The target was an Xcc1710-like domain-containing protein from Alphaproteobacteria: MDITPHIRESQVVVDGYGDGGFRINGERREGGLIVLETEALSIPAVSMDDLTPAVLQPLVDRADVLDVVIFGTGARMAFLSPEVMELLDRHRIGFDPMDTGAACRSFNVLVTEDRRAAAVLLPV

The starting design was a 63-residue minibinder: SEEFVRYLYRFMAERYERVRPFLGPEEREALEEGLRHPAAEVLEETFQIFPRAQWELRFAERR

Predicted complex (target, then binder):
């Protein structure tokens, strides 16, 4: 009986968060990230005010292979700006804002289920 | 802000019929009640129902 979760090779896993950064597949990363199934991208954003269309361009570039983006908005859930919500809606990308800890857990689950998901993670 | 609250309720109302099939009966009742009686103090509670249904819509559209 095998109860070990199946993790695909090269799959991004968010192993931890806090102190201004994250642990990604065992490696420490500082600041905000966009995480995808097989890559983690540093972004120049640490708060909701930093989340602009320009910062989110990597999601737009991948719109044809993304269904949903989880937003880790910091210590508490915060609403996305109208500008960001309309950007994602135009590109038919679903979104869900939540606190950063919840976002990390939700991302790991969605990718493990082979969902076409990304997360935008602001540090705490 | 009062303008942002109205924006969010409008955003959800305009998209409700498309996401409705992805909501359970209790979620439909709760979201419909919020849309029927928009109020700033319950916006977060109402909005939390919407994003999950929207992403299920996106998953279904891509199959």
């Amino acid at each position: 009986m095998d109860i070990t979760p199946h993790i695909r090779e090269s799959q991004v896993v968010v192993d931890g968060y806090g102190d201004g950064g994250f642990r990604i597949n065992g490696e420490r990363r500082e600041g905000g990230l966009i995480v995808l199934e097989t890559e983690a991208l540093s972004i120049p954003a640490v708060s909701m005010d930093d989340l602009t269309p320009a910062v989110l361009q990597p999601l737009v570039d991948r719109a044809d292979v993304l269904d949903v983006v989880i937003f880790g908005t910091g210590a508490r859930m915060a609403f996305l700006s109208p500008e960001v919500m309309e950007l994602l809606d135009r590109h038919r990308i679903g979104f869900d804002p939540m606190d950063t800890g919840a976002a990390c857990r939700s991302f790991n689950v969605l990718v493990t289920e082979d969902r076409r998901a990304a997360a935008v993670l602001l540090p705490v | 802000s009062e303008e942002f609250v109205r924006y969010l309720y409008r955003f959800m109302a305009e998209r409700y019929e498309r996401v409705r099939p992805f909501l359970g009966p209790e979620e439909r009742e709760a979201l419909e009640e919020g849309l029927r009686h928009p109020a700033a103090e319950v916006l977060e509670e109402t909005f939390q129902i919407f994003p999950r249904a929207q992403w299920e819509l996106r998953f279904a559209e891509r199959r």

The site spanned a target helix bearing Pro82, Met85, Glu86 and Asp89, strands bearing Val68, Ile70 and Gly94 through Pro97, and loops bearing Asp67, Phe79, Arg92 and Arg115. The binder faced it with its first and third helices and a short tail. All the complexes here were modelled, and every binding outcome is a prediction drawn from them, not a measurement.

Each mutant carried one or more swaps in the binder and was compared with the parent sequence, meaning the best design up to that point.

## Mutant 1: position 55

We begin with Trp55→Met, in the binder's third helix, where the tryptophan rested against the target's Val68, Ile70 and Leu110. Predicted binding was far weaker, and the mutant could not be placed reliably on the target. In this sequence, the large ring may have been needed to cover that hydrophobic patch.

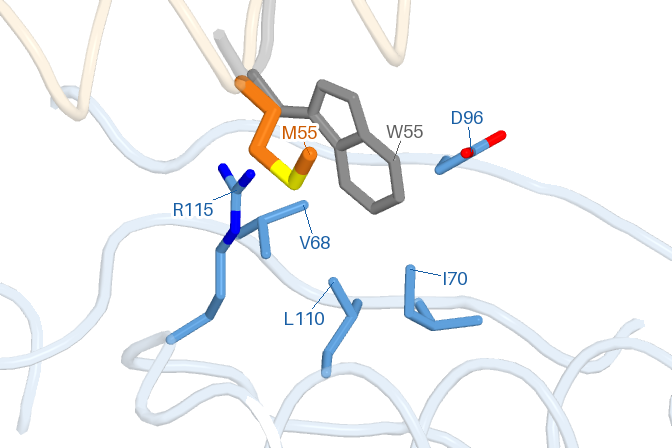
Trp55→Met near the target's Val68, Ile70 and Leu110, with the old side chain gray, the new one orange and target residues blue, as in all the close-ups. These views use one predicted model apiece and draw its polar contacts as dashes; the text counts only contacts that most of the models share.

## Mutant 2: positions 7, 11, 15 and 58

Next came Tyr7→Arg, Phe11→Leu, Arg15→Glu and Arg58→Lys. The two rings lay along the target's helix, sharing Met85, and both arginines formed salt bridges with its Asp89. This was a much poorer predicted binder, with no dependable binding arrangement. Losing the rings and placing an acid near Asp89 could each have hurt, but their effects were not separable.

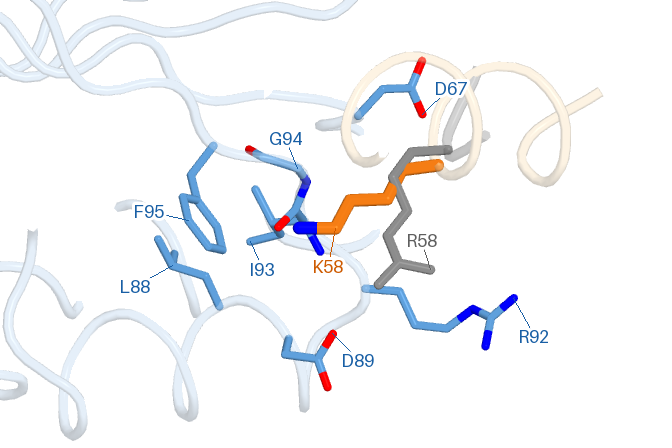
Arg58→Lys laid onto the earlier design's pose, near the target's Asp67, Asp89 and Arg92.

## Mutant 3: positions 47, 54, 58 and 62

This mutant combined Phe47→Tyr, Gln54→Leu, Arg58→Gln and Arg62→Leu. Phe47 touched the target's Phe79 and Pro97, Gln54 grazed its Asp89, Gly94 and Phe95, and Arg58 and Arg62 paired with its Asp89 and Asp67, respectively. The modelled interaction got much weaker, and the complex was uncertain. Removing both arginines' charges was one plausible cause.

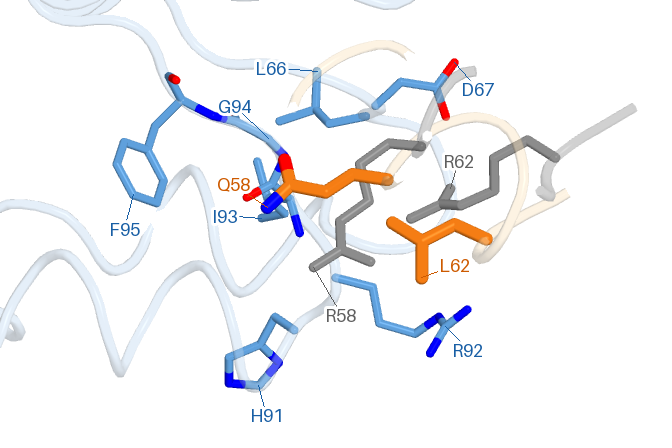
Arg62→Leu and Arg58→Gln laid onto the earlier design's pose, near the target's Asp67, Arg92 and Ile93.

## Mutant 4: position 56

Glu56→Asp shortened a third-helix side chain that only brushed the target's Arg115. The swap was expected to reduce affinity sharply, and no trustworthy pose emerged. So slight a contact did not explain this, though aspartate's poor fit in helices may have contributed.

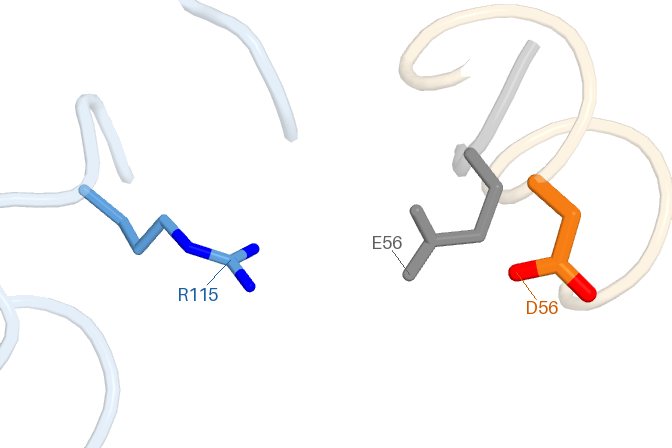
Glu56→Asp beside the target's Arg115.

## Mutant 5: positions 4, 11, 54 and 56

Here the swaps were Phe4→Asn, Phe11→Leu, Gln54→Arg and Glu56→Ile. Phe4 lay against the target's Phe79 and Pro82, and Phe11 against its Met85, Asp89 and Phe95; the other two made only glancing contact. The mutant was expected to be a far weaker binder, and its placement was unresolved. The missing rings seemed the likeliest reason, though neither was tested alone here.

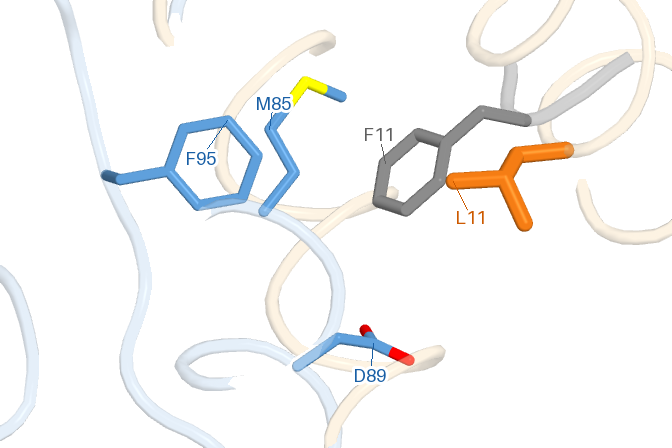
Phe11→Leu laid onto the earlier design's pose, near the target's Met85, Asp89 and Phe95.

## Mutant 6: position 11

Phe11→Ser changed just the first-helix ring that reached the target's Met85, Asp89 and Phe95. Predicted binding was much weaker, without a credible pose. A small, polar serine presumably left the hydrophobic surface between the target's helix and strand uncovered.

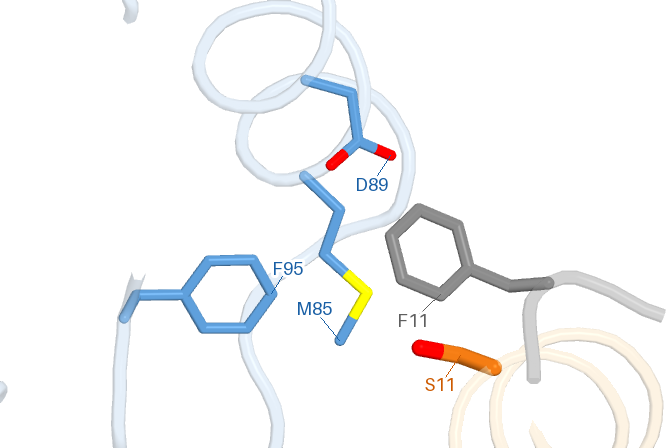
Phe11→Ser beside the target's Met85, Asp89 and Phe95.

## Mutant 7: position 56

Glu56→Arg reversed the charge of the residue skimming the target's Arg115. Predicted binding was about the same, and the parent sequence stayed. The arginine found no lasting partner, although contacts appeared elsewhere, including binder Phe47 with target Met85. Negative charge therefore seemed dispensable here, and arginine, unlike aspartate, sits comfortably in a helix.

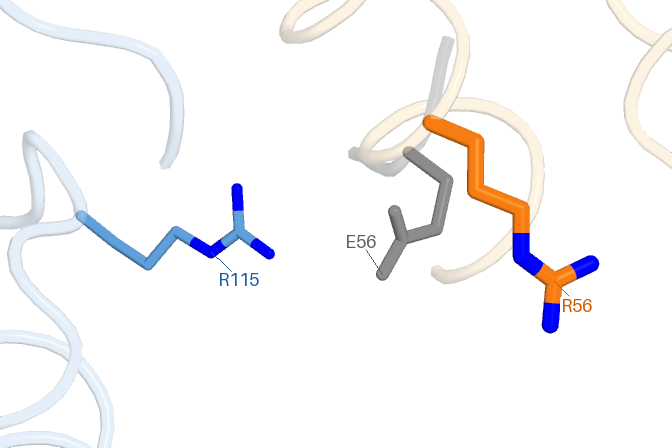
Glu56→Arg beside the target's Arg115.

## Mutant 8: positions 7 and 18

Tyr7→Phe and Arg18→Glu both fell in the first helix. The tyrosine lay over the target's Pro82, Met85 and Glu86 and hydrogen-bonded to that glutamate, while the arginine had no regular partner. The pair was expected to enhance affinity greatly, and this mutant became the parent sequence.

Phe7 kept the same neighbours without the hydrogen bond, and Glu18 formed a salt bridge with the target's Arg92. Replacing a positive charge near Arg92 may have helped, as may a more hydrophobic ring, but the credit could not be divided.

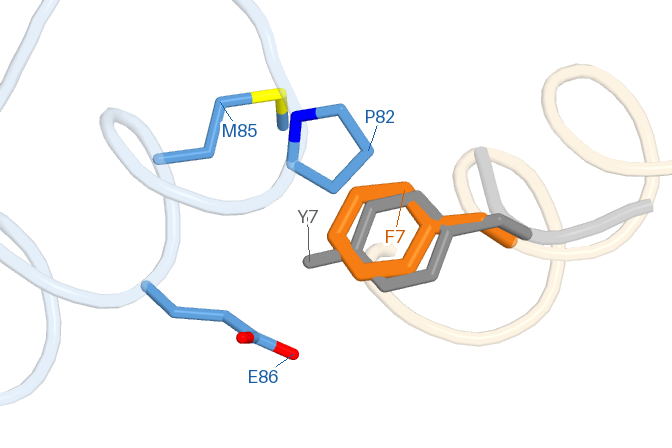
Tyr7→Phe against the target's Pro82, Met85 and Glu86.

## Mutant 9: positions 7, 11, 44 and 51

The next set was Phe7→Lys, Phe11→Asp, Glu44→Tyr and Pro51→Tyr. The phenylalanines flanked the target's Met85, Glu44 touched its Met77 and Phe79, and Pro51 met its Asp96. The modelled interaction became far weaker, with no reliable docking. Putting charges in place of both rings probably disrupted the hydrophobic contact, obscuring whatever the tyrosines did.

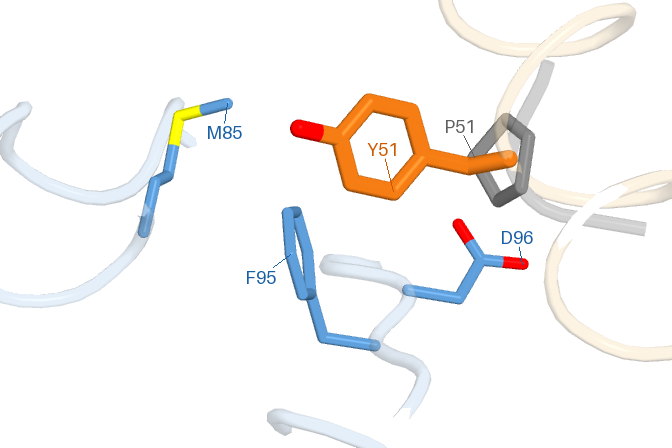
Pro51→Tyr laid onto the earlier design's pose, near the target's Met85, Phe95 and Asp96.

## Mutant 10: position 51

Pro51→Asn replaced the third-helix proline that sat against the target's Asp96. The result was a better predicted binder and the new parent sequence. Asn51 hydrogen-bonded to Asp96 and to the backbone of the target's Phe95, while binder Arg62 lost backbone hydrogen bonds. The new bonds may have helped, and so may removing a proline, which tends to strain a helix.

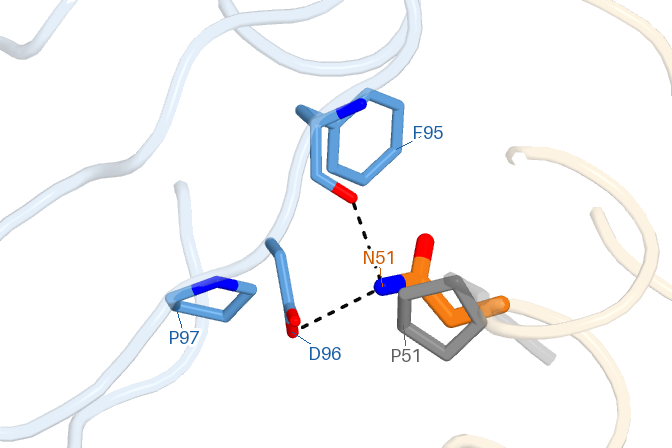
Pro51→Asn beside the target's Phe95, Asp96 and Pro97.

## Mutant 11: positions 57 and 61

Leu57→Phe and Glu61→Gln both concerned the target's Arg92, which the leucine grazed and the glutamate held in a salt bridge. Predicted binding was weaker. Phe57 made no persistent contact, Gln61 scarcely reached Arg92, and the bridge from binder Glu18 disappeared too. Leaving Arg92 without those acidic partners was a likely cost, although the swaps were not tried separately.

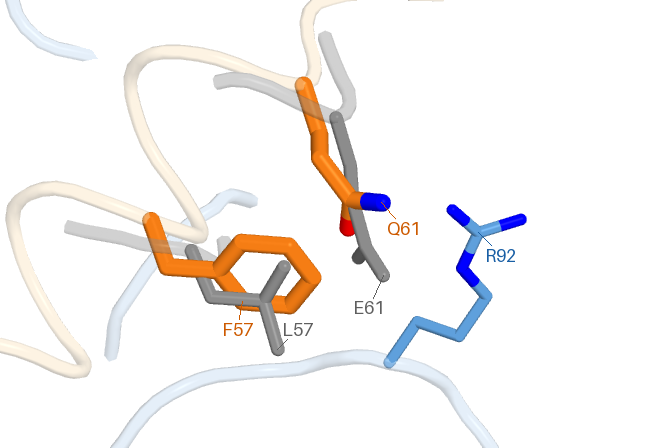
Glu61→Gln and Leu57→Phe near the target's Arg92.

## Mutant 12: positions 19 and 59

Val19→Ile altered a residue with no stable target contact, and Phe59→Arg replaced a ring lying against the target's Asp67, Val68 and Arg115. Together they were expected to reduce affinity. Ile19 still had no partner, while Arg59 lost Val68 and put its positive charge close to Arg115. That repulsion and the lost hydrophobic contact offered the likelier explanation.

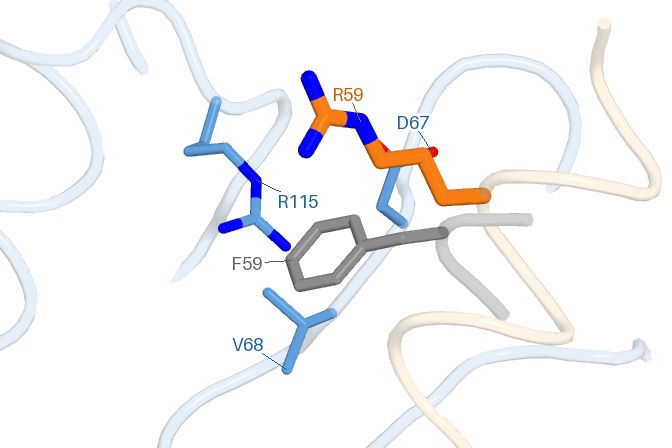
Phe59→Arg near the target's Asp67, Val68 and Arg115.

## Mutant 13: position 58

Arg58→Glu changed a third-helix residue that formed a salt bridge with the target's Asp89, hydrogen-bonded to its Arg92 backbone and lay along Arg92, Ile93 and Gly94. This mutant was expected to be a much weaker binder. Of those contacts, Glu58 kept only a resting contact with Arg92. Reaching Asp89 with a positive charge apparently mattered more than avoiding the like charge of Arg92.

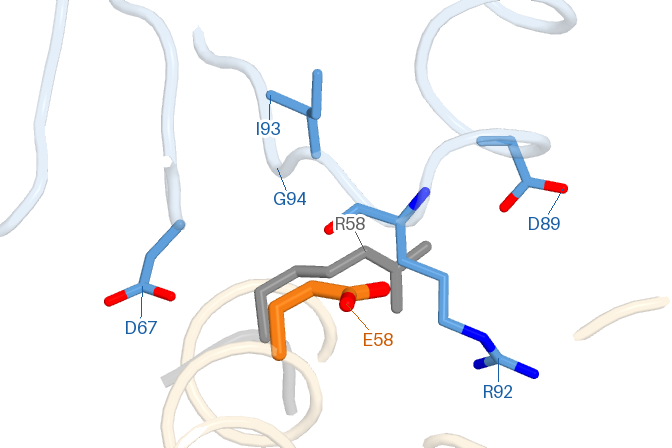
Arg58→Glu near the target's Asp89, Arg92, Ile93 and Gly94.

## Mutant 14: position 55

Trp55→Met returned, now in a parent sequence carrying Phe7, Glu18 and Asn51. Here the tryptophan touched the target's Val68, Ile70, Leu110 and Gly94 through Asp96. The modelled interaction got stronger, and the swap was carried forward.

Met55 kept Val68 and Gly94 through Asp96, but gave up Ile70 and Leu110. Binder Asn51 lost its hydrogen bonds, while Gln54 gained one to the target's Phe95 backbone. The same swap had been far worse in mutant 1. Perhaps the intervening changes secured the interface enough for a smaller, flexible side chain to settle against the strand.

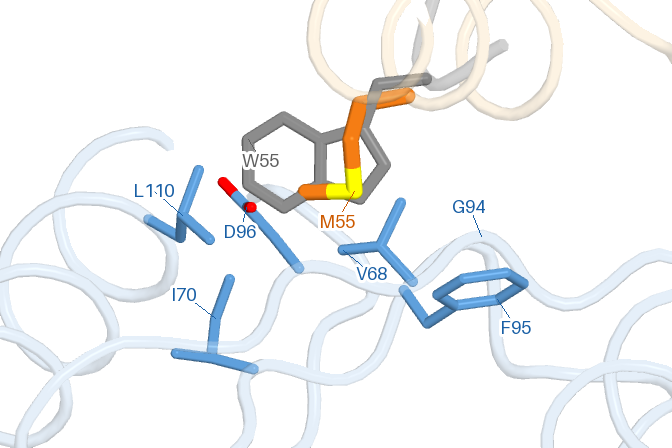
Trp55→Met near the target's Val68, Ile70, Gly94, Phe95, Asp96 and Leu110.

## Mutant 15: position 11

Phe11→Ile put a branched hydrophobic side chain where the ring touched the target's Met85, Glu86, Asp89 and Phe95. It made a far poorer predicted binder, with no convincing placement. Taken with the serine result, this suggested that hydrophobicity alone was insufficient and that the ring's size and flat shape mattered.

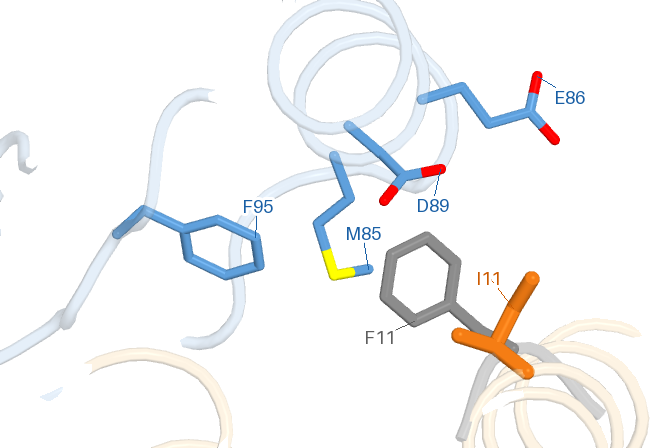
Phe11→Ile beside the target's Met85, Glu86, Asp89 and Phe95.

## Mutant 16: positions 18, 47, 51 and 59

This mutant brought together Glu18→Trp, Phe47→Ile, Asn51→Tyr and Phe59→Met. Glu18 paired with the target's Arg92 but also sat near its acidic Asp89. Phe47 touched the target's Phe79, Met85, Phe95 and Pro97, Asn51 brushed Phe95 through Pro97, and Phe59 met Asp67, Val68 and Arg115. Predicted binding was stronger, and all four swaps entered the parent sequence.

Trp18 only grazed Arg92, and Ile47 only grazed Phe79. Tyr51 lay against Phe95 and Pro97, seemingly taking over part of Phe47's role, while Met59 kept Val68 and Arg115 without adding a charge. No single swap could be credited, but tyrosine at 51, also present in mutant 9, was evidently acceptable in this setting.

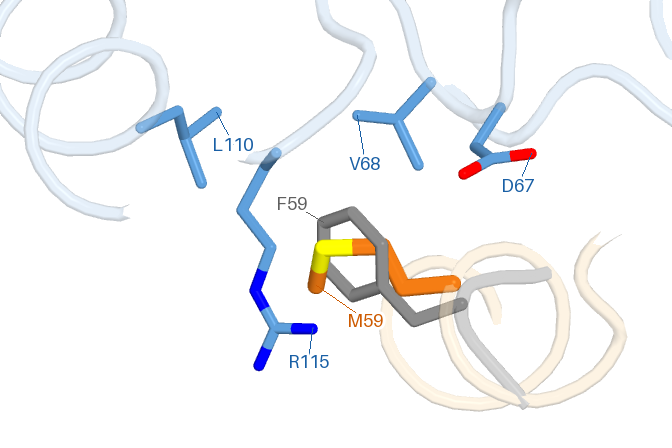
Phe59→Met near the target's Asp67, Val68, Leu110 and Arg115.

## Mutant 17: positions 4 and 15

Phe4→Asn and Arg15→Tyr replaced a ring resting on the target's Phe79 and Pro82 and an arginine paired with its Asp89. They were expected to reduce affinity greatly. Asn4 touched only Pro82, and binder Leu8 and Leu43 also lost Phe79. Tyr15 hydrogen-bonded to Asp89 but offered no positive charge. The thinner cover on Phe79, the missing salt bridge or both could have been responsible.

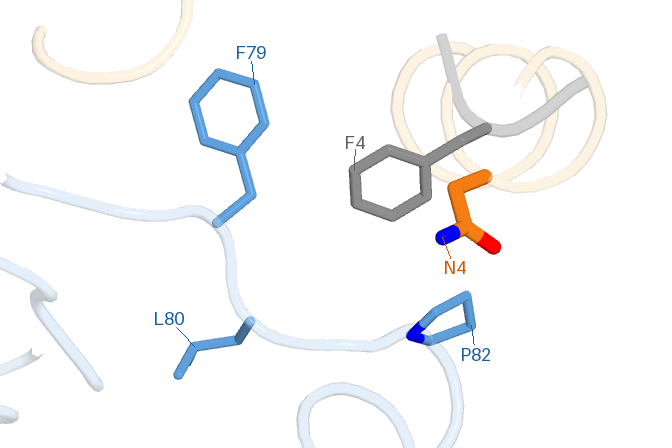
Phe4→Asn near the target's Phe79, Leu80 and Pro82.

## Mutant 18: position 18

Trp18→Asp exchanged a large ring that just reached the target's Arg92 for a small acid. Predicted binding was essentially unchanged, so the parent sequence was retained. Asp18 had no consistent partner, while binder Tyr51 and Met55 picked up the target's Asp96 and Ile70, respectively. The tryptophan thus seemed to have contributed little of its own.

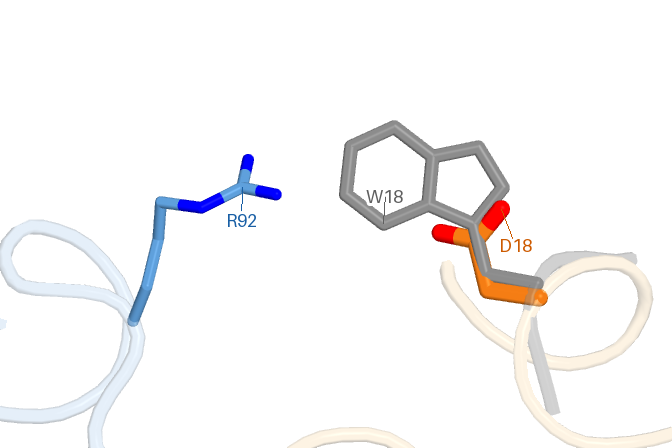
Trp18→Asp near the target's Arg92.

## What the predictions favored

The best design overall was mutant 16: SEEFVRFLYRFMAERYEWVRPFLGPEEREALEEGLRHPAAEVLEETIQIFYRAQMELRMAERR

It differed from the start by Tyr7→Phe, Arg18→Trp, Phe47→Ile, Pro51→Tyr, Trp55→Met and Phe59→Met. It was a far better predicted binder, with a confidently modelled interface.

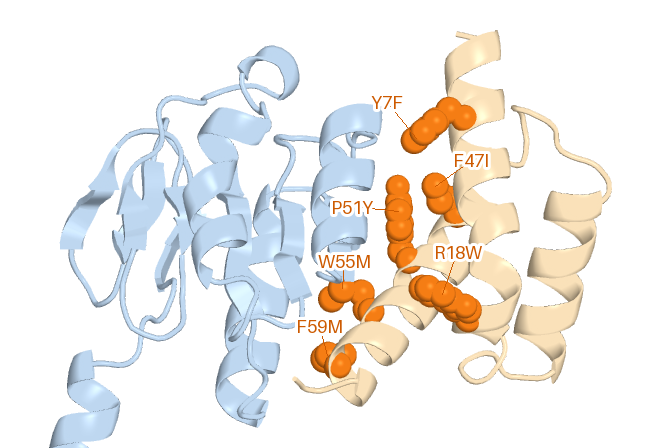
The whole final complex, with the target pale blue, the binder pale orange and the side chains that differ from the start as orange spheres.

The predictions favored a hydrophobic face over the target's Phe79, Pro82, Met85 and Phe95, supplied by binder Phe4, Phe7, Leu8, Phe11 and Leu43. The evidence was clearest for the ring at 11, where neither serine nor isoleucine could substitute.

Along the target's strands, they favored uncharged side chains: Tyr51 against Phe95 and Pro97, Gln54 bonding to the Phe95 backbone, and methionines at 55 and 59 against Val68. Asparagine beat proline at 51, while the benefit of Met55 depended on the surrounding sequence.

They also favored matched charges, with binder Arg58 and probably Arg15 facing the target's Asp89, and probably Glu61 facing its Arg92. Position 18 accepted very different side chains. The things to avoid were an acid at 58, aspartate at 56 and, less certainly, a positive charge at 59 beside the target's Arg115 or small or charged replacements for the rings at 4 and 7.